# Fitting a nanobody to a Chloroflexota toxin

A tyrosine sits in a proline-rich loop of our target, a toxin from Chloroflexota, and all three binding loops (CDRs) of the starting nanobody touch it. What should a binder place around such a residue? Every structure here is modelled, and every verdict on binding is a prediction drawn from that model, not a measurement.

Target: MEGFSEEELRRQILIFLKDFKELMGQGYYFVKEHHKNVQTLKNLGITSRIRDEIILSVAMEDYSSGPNPDEYHPGYYWIFGKNIDSNEIYIKLKIVTYNNGNDRAVCYSFHLSEYPLNYPLRR

Starting nanobody: EVQLVESGGGLVQPGRSLTLSCAASGFTVSNYAMGWYRQAPGKQRELVAAIFPIFIFYADSVKGRFTISRDNAKNSIYLQMNSLRPEDTALYYCAASRNFRTPEYWGQGTQVTVSS

A model of the two together, with the target as the first chain:
């Protein structure tokens, strides 16, 4: 994603994470239950509660890429990474707006990363 | 009241050009991630181009042929579509997203038909 100053990018990440986590706390949150997401919980030996706590812990230094326009579904997604027991986890998050004022925080991906992620905001 | 009004669609021959316009009222376009989407019959809606003050995105299928732009004084965005192909035939929508969410506001769409 080109054209953002680092200052503006950091501001947008903070806004996104704040909004995403507020929606999680309000119960307006779900995770897509596709194969990789389900298998990752089994492989790591963690519950969905622990997954959600990990997502709540996502911070600026975990940023990998975004905002990424979604070519096939309206909106923008953000990619973060976390290391869990030496496993790099690919985390893809989006805030979806349904009908006026009905936002949902959606975790599209929580699974082992197929390739090393970049963390451009780490020193 | 927020409105997005598209214009500039029409029937054109392959290889020709069109310019789409989207006039916004009720909000300032430079504060939103503005986008052009299109939907052909029987297909899913897809993002064509998006613009935010310092960021521009194009779908791979339109790179080098389409140009998105913004005119803050007219509170409008544009899509210059060059070298049009039959597969560009679709209903084109203007959309606005605050803070990079699913777009909250959509226009009614303007039809672009590329045919001999």
């Amino acid at each position: 994603m080109e054209g953002f100053s680092e200052e503006e990018l950091r501001r947008q990440i903070l806004i996104f994470l704040k909004d995403f986590k507020e929606l999680m706390g309000q119960g307006y949150y779900f995770v897509k239950e596709h194969h990789k997401n389900v298998q990752t919980l089994k492989n790591l030996g963690i519950t969905s509660r622990i997954r959600d706590e990990i997502i709540l812990s996502v911070a600026m230094e975990d940023y990998s890429s975004g905002p990424n326009p979604d070519e096939y579904h309206p909106g923008y997604y953000w990619i973060f990474g976390k290391n869990i027991d030496s496993n790099e986890i690919y985390i893809k998050l989006k805030i979806v707006t349904y009908n006026n004022g009905n936002d949902r925080a959606v975790c599209y991906s929580f699974h082992l990363s197929e390739y090393p992620l970049n963390y451009p905001l780490r020193r | 009241e927020v409105q997005l009004v598209e214009s500039g669609g029409g029937l054109v021959q392959p290889g020709r050009s069109l310019t789409l316009s989207c006039a916004a009222s009720g909000f300032t376009v430079s504060n939103y991630a503005m986008g052009w989407y299109r939907q052909a019959p029987g297909k899913q809606r897809e993002l064509v181009a998006a613009i935010f003050p310092i960021f521009i995105f194009y779908a791979d299928s339109v790179k080098g042929r389409f140009t998105i732009s913004r005119d803050n004084a007219k509170n409008s965005i544009y899509l210059q579509m060059n070298s049009l192909r039959p597969e560009d035939t679709a209903l084109y929508y203007c959309a606005a997203s605050r803070n990079f969410r699913t777009p909250e506001y959509w226009g009614q769409g303007t039809q672009v038909t590329v045919s001999s």

Residues are numbered sequentially along each chain, not by an antibody scheme, and the target's tyrosine is Tyr76. Each design mutates the parent sequence, the best nanobody so far.

## A33G/A50S/R101K/P103R

The binder's Ala33 rests on target Tyr76, which Ala50 grazes. In CDR3, Arg101 forms salt bridges with target Asp19 and Asp103, and Pro103 meets target Pro74. What happens if all four change?

Predicted affinity falls sharply. No reliable pose emerges, so we cannot assign blame, though lysine may bridge two aspartates less well than arginine.

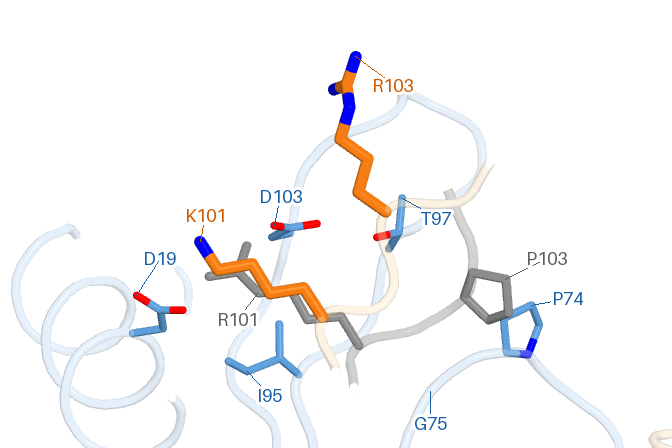
R101K/P103R near target Asp19, Pro74 and Asp103, with old side chains gray, new ones orange and target residues blue. Only one of the repeated predictions is pictured each time, with dashes for its possible hydrogen bonds; the description keeps to bonds found in a majority of the models.

## F52Y

Phe52 in CDR2 lies against target Phe4. What does adding a hydroxyl do?

Predicted affinity rises, and this design becomes the parent sequence. Tyr52 keeps the ring contact and hydrogen-bonds to Glu8 and Gln12 on the target's helix, which probably explains the gain.

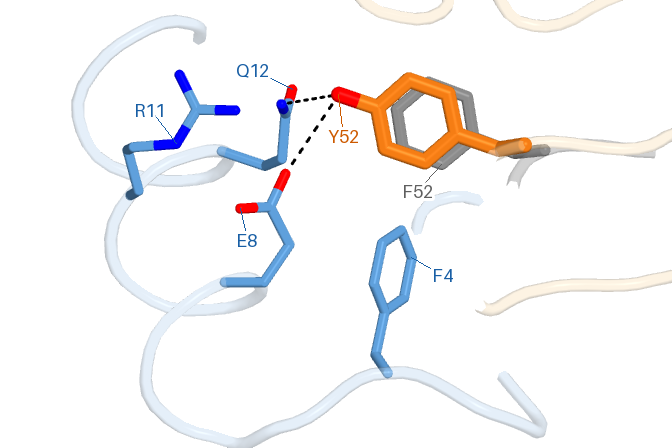
F52Y beside target Phe4, Glu8 and Gln12.

## Y52G/I54P/F57N/S97A

Binder Ile54 covers target Gly3 to Ser5, Phe57 meets target Pro69, and Ser97 brushes target Tyr76. Suppose these change and Tyr52 gives up its side chain?

The design scores far below the parent sequence. Pro54 reaches target Phe4, Leu9 and Pro67, but here that apparently cannot repay the loss of two rings and Tyr52's hydrogen bonds.

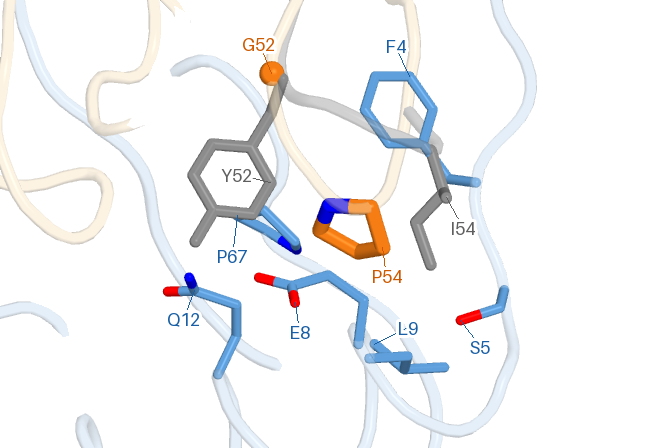
I54P/Y52G near target Phe4, Leu9 and Pro67, with the old binder laid onto the new pose.

## Y52D/I54L/S97R/F100W

Phe100 in CDR3 nestles among target Phe4, Gln12, Pro67 and Tyr76. What if it grows, Ile54 becomes leucine, and charges replace Tyr52 and Ser97?

Predicted affinity falls steeply, and the model finds no dependable pose. Arginine might crowd target Tyr76, but no contacts confirm that.

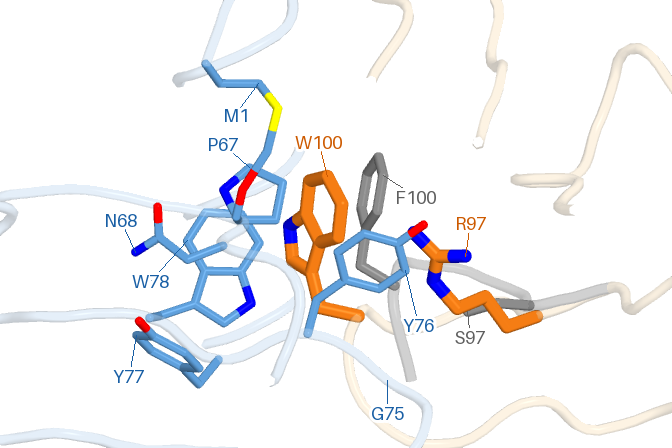
F100W/S97R near target Pro67, Tyr76 and Trp78, laid onto the parent's pose.

## F57M

Can a flexible methionine stand in for the binder's Phe57 against target Pro69?

This design scores far below its parent. Met57 still reaches the proline, while binder Ile54 loses target Ser5. The contacts hardly explain so large a drop; perhaps this version of CDR2 relies on the ring for positioning.

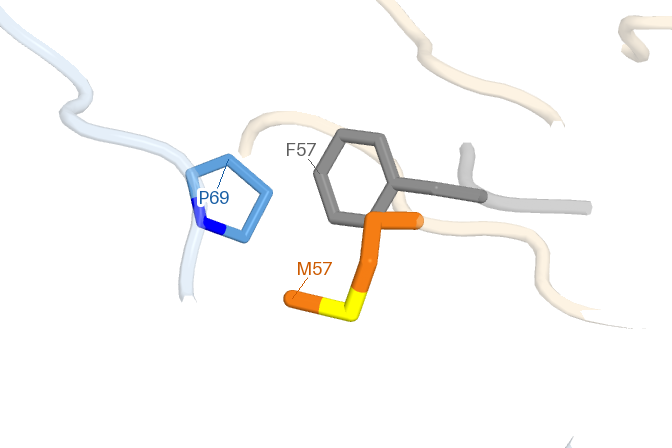
F57M beside target Pro69.

## I56T/F57L/N99Y/T102V

Binder Ile56 skims target Glu2, Asn99 touches target Ile15, and Thr102 hydrogen-bonds to the backbone of target Thr97. How does changing these along with Phe57 turn out?

Predicted affinity falls a long way, with no trustworthy pose. Valine has threonine's shape without its hydroxyl, so a lost hydrogen bond is one plausible cost.

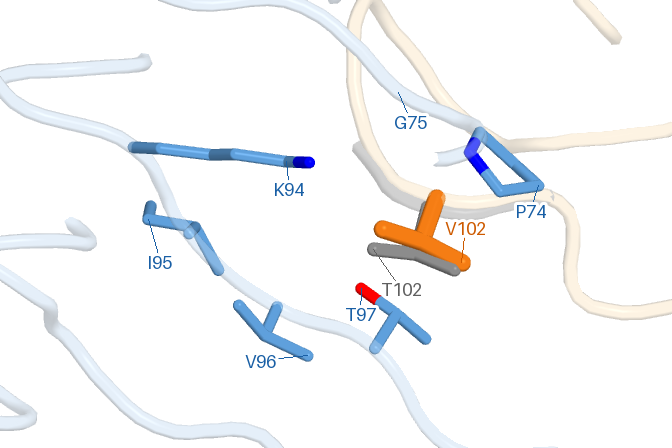
T102V beside target Ile95, Val96 and Thr97.

## I54Y/F55N/N99F/T102N

Binder Ile54 and, more loosely, Phe55 lie along the target's N-terminus, while Asn99 and Thr102 meet its helix and strand. What comes of redistributing rings and amides among them?

The result scores far below the parent sequence. Without a credible pose the cause stays open, though the new rings may be too bulky.

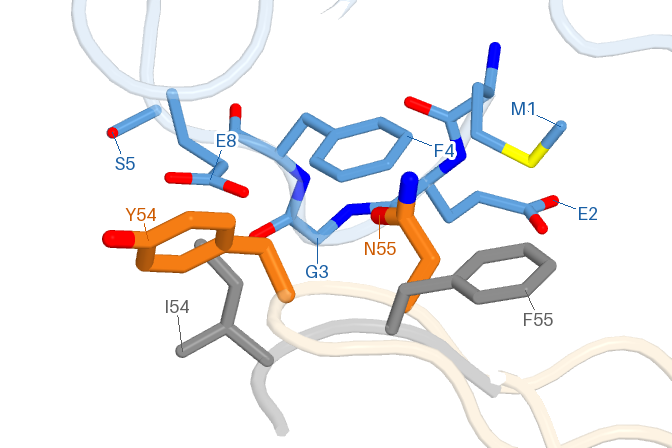
I54Y/F55N near target Glu2, Gly3 and Phe4, laid onto the parent's pose.

## Y52N/F55Y/R101L/P103A

Binder Tyr52 bonds to the target's helix, Phe55 skims its N-terminus, Arg101 pairs with its aspartates, and Pro103 meets its Pro74. Where does replacing them lead?

Predicted affinity falls heavily, and the pose is unresolved. Leucine cannot form salt bridges, which likely contributes.

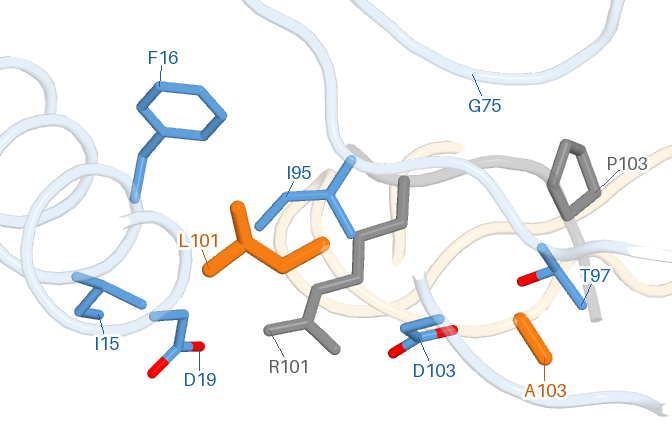
R101L/P103A near target Asp19, Ile95 and Asp103.

## I54N/N99V/R101N/T102V

What if asparagine replaces binder Ile54, on target Phe4, and the salt-bridging Arg101, while valine replaces Asn99 and Thr102, on target Ile15 and Thr97?

The design scores far below its parent and cannot be placed reliably. Losing both a charge and a hydroxyl may leave CDR3 unanchored.

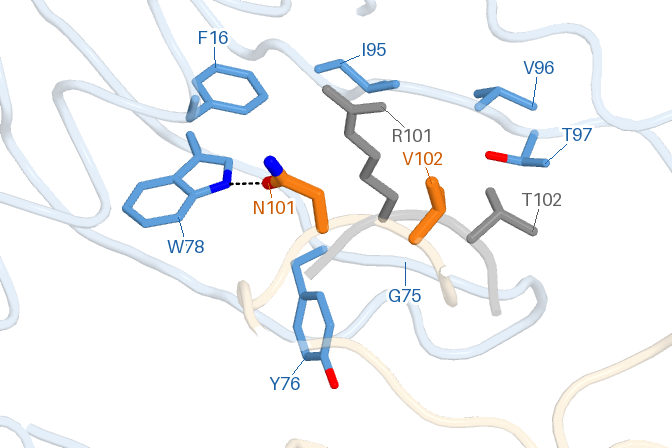
R101N/T102V near target Phe16, Ile95 and Thr97.

## E104D

Glu104 in CDR3 makes no lasting contact with the target. Does shortening it by one carbon matter?

Predicted affinity falls. Asp104 only grazes target Thr97, and the contacts offer no clear explanation.

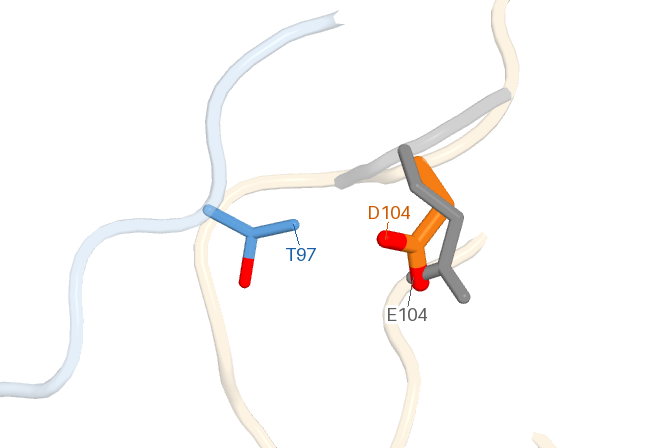
E104D beside target Thr97.

## Y52G/I54P/I56T/F57M

Binder Tyr52 and Ile54 share target Phe4, Ile56 brushes target Glu2, and Phe57 rests on target Pro69. How does this remodelling of CDR2 fare?

It scores below the parent sequence. Pro54 and Met57 keep those partners, but Gly52 and Thr56 hold nothing steadily, and binder Asn99 leaves target Ile15. The tyrosine's contacts seem to go unreplaced.

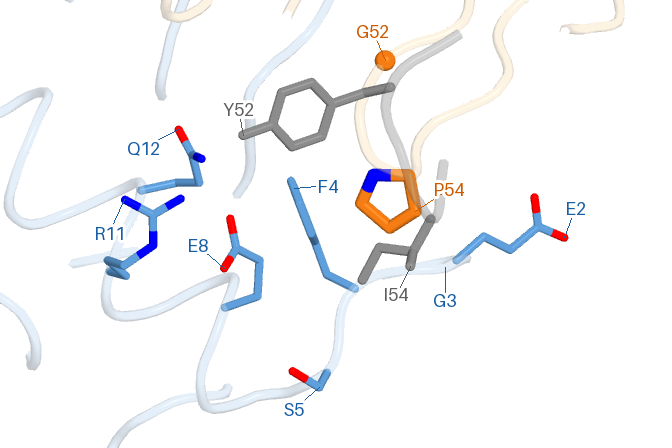
I54P/Y52G near target Phe4, Glu8 and Gln12.

## I54Y/F55R/S97Y/R101V

Take binder Ile54 and Phe55 by the target's N-terminus, Ser97 by its Tyr76, and Arg101 between its aspartates. What follows when all are exchanged?

A large fall in predicted affinity follows, with no settled pose. Every design that replaces Arg101 has fared this way, which suggests that it matters, although none changes it alone.

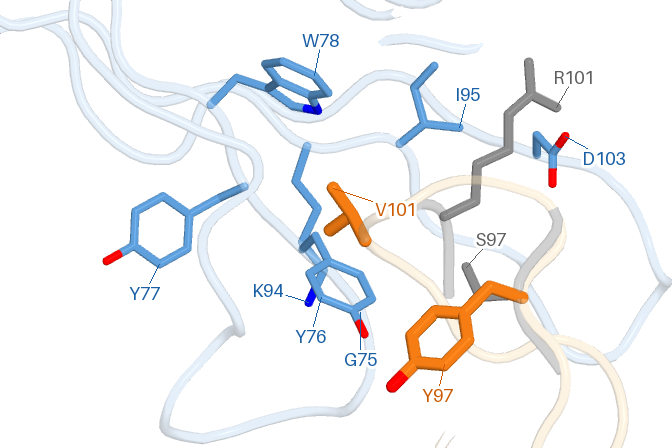
R101V/S97Y near target Tyr76, Ile95 and Asp103, laid onto the parent's pose.

## Y52I

Binder Tyr52 touches target Phe4 and bonds to target Glu8 and Gln12. Would a purely hydrophobic side chain serve?

Predicted affinity falls sharply. Ile52 loses all three partners and merely brushes target Pro67 and Tyr76, while binder Asn99 slips off target Ile15. A branched side chain without a hydroxyl probably seats this loop differently.

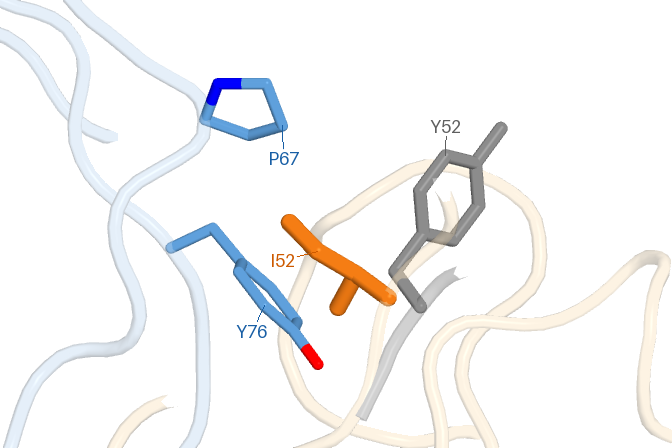
Y52I near target Pro67 and Tyr76, with the old binder laid onto the new pose.

## F100L

Binder Phe100 sits among target Phe4, Gln12, Pro67 and Tyr76. How does leucine compare?

It scores below phenylalanine. Leu100 picks up target Trp78 but loses target Phe4, and this aromatic-lined pocket probably prefers a broad, flat ring.

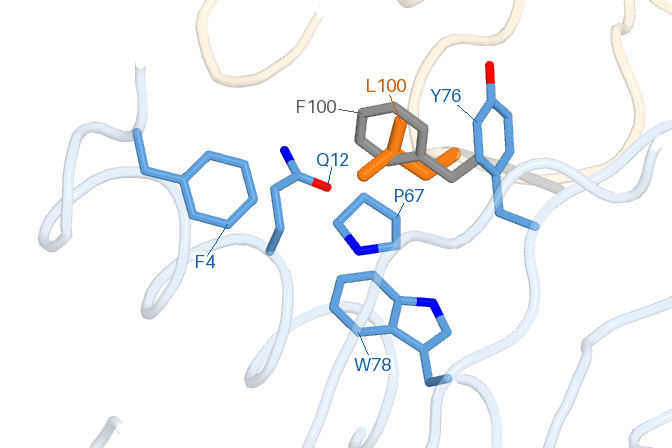
F100L among target Phe4, Gln12, Pro67, Tyr76 and Trp78.

## I54P/N99D/F100W/T102S

Now binder Ile54, on the target's N-terminus, stiffens, and Asn99, on target Ile15, gains a charge. Phe100 grows in its pocket, and Thr102, on target Thr97, sheds a methyl. What would you expect?

Predicted affinity rises, and all four mutations enter the parent sequence. Trp100 hydrogen-bonds to target Gln12 and presses against Pro67, Tyr76 and Trp78. Ser102 keeps the bond to target Thr97 and adds a backbone-to-backbone bond with Ile95. Pro54 meets target Phe4 and Glu8.

Fuller packing and strand pairing may outweigh two apparent costs: Asp99 lies near the like charge of target Asp19, and binder Tyr52 loses its bond to target Glu8. No single mutation can claim the credit.

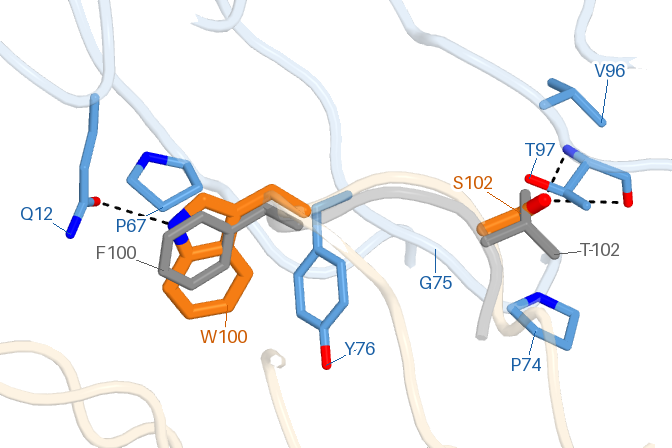
F100W/T102S near target Gln12, Pro67, Tyr76 and Thr97.

## Y52G/F55I/F57M/E104R

In this parent, Tyr52 only grazes target Arg11 and Gln12. Phe55 touches target Gln12 and Pro67, Phe57 spans target Pro67 and Pro69, and Glu104 rests on target Thr97. What happens when three rings go and a charge reverses?

The design scores above the parent sequence and replaces it. Ile55 holds target Pro67, Met57 reaches both prolines and Tyr76, and Arg104 stays on target Thr97. Binder Pro53 gains target Phe4 and Pro54 gains target Leu9 and Gln12, although Trp100 loses its hydrogen bond.

With Tyr52 already disengaged, smaller side chains may let CDR2 settle closer, and arginine may suit the acidic target. Y52G and F57M both appeared in losing designs, so their value seems to depend on their neighbours.

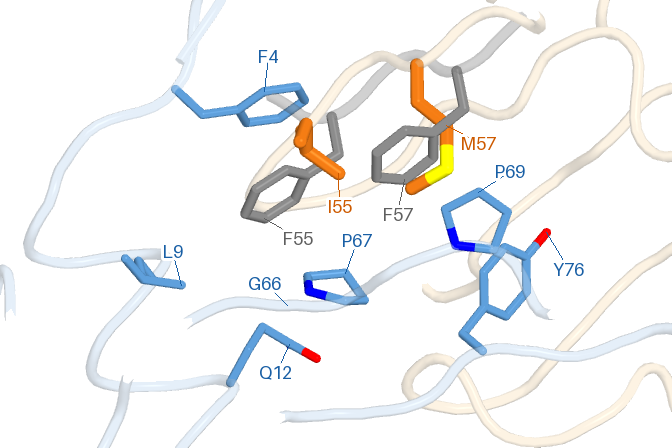
F55I/F57M near target Pro67, Pro69 and Tyr76.

## I55F/W100F/S102T/P103V

Binder Ile55 touches target Pro67, Trp100 fills the pocket, Ser102 pairs with the target's strand, and Pro103 meets its Pro74. What if the first three revert and the proline becomes valine?

Predicted affinity falls steeply, and no convincing pose remains. The remodelled loops may depend on the residues removed, or losing proline may loosen CDR3.

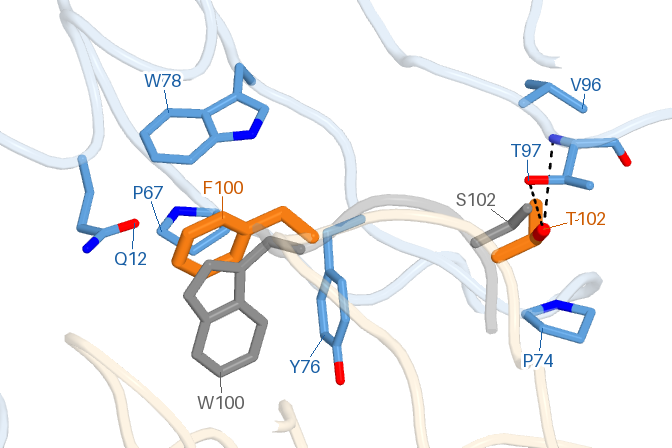
W100F/S102T near target Pro67, Tyr76, Trp78 and Thr97.

## What this target asks of a binder

The best design comes from Y52G/F55I/F57M/E104R. Relative to the start it carries F52G/I54P/F55I/F57M/N99D/F100W/T102S/E104R, with far higher predicted affinity and a confidently modelled interface.

Final nanobody: EVQLVESGGGLVQPGRSLTLSCAASGFTVSNYAMGWYRQAPGKQRELVAAIGPPIIMYADSVKGRFTISRDNAKNSIYLQMNSLRPEDTALYYCAASRDWRSPRYWGQGTQVTVSS

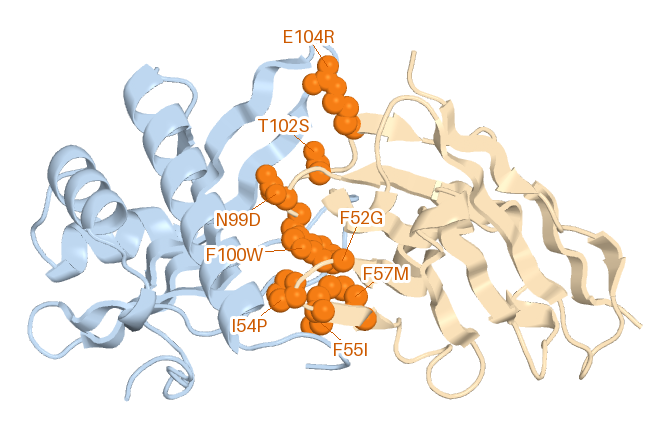
The final complex, with the target pale blue, the binder pale orange and side chains that differ from the start as orange spheres.

The predictions favor a CDR3 with a large aromatic at position 100 against target Pro67, Tyr76 and Trp78, an arginine at 101 between target Asp19 and Asp103, and a small hydroxyl residue at 102 along the target's strand. Binder Pro103 and framework Tyr37 and Trp106 surround target Pro74, and Tyr37 also hydrogen-bonds to target Tyr76.

In CDR2 they favor compact hydrophobic packing, with Pro54 against the target's helix and Ile55 and Met57 on its proline-rich loop. That arrangement, with Gly52, succeeds only alongside the revised CDR3; with the original CDR3, Tyr52 and Phe57 do best. The predictions argue against leucine at 100, isoleucine at 52 and aspartate at 104, and, less directly, against giving up Arg101, Pro103 or the hydroxyl at 102.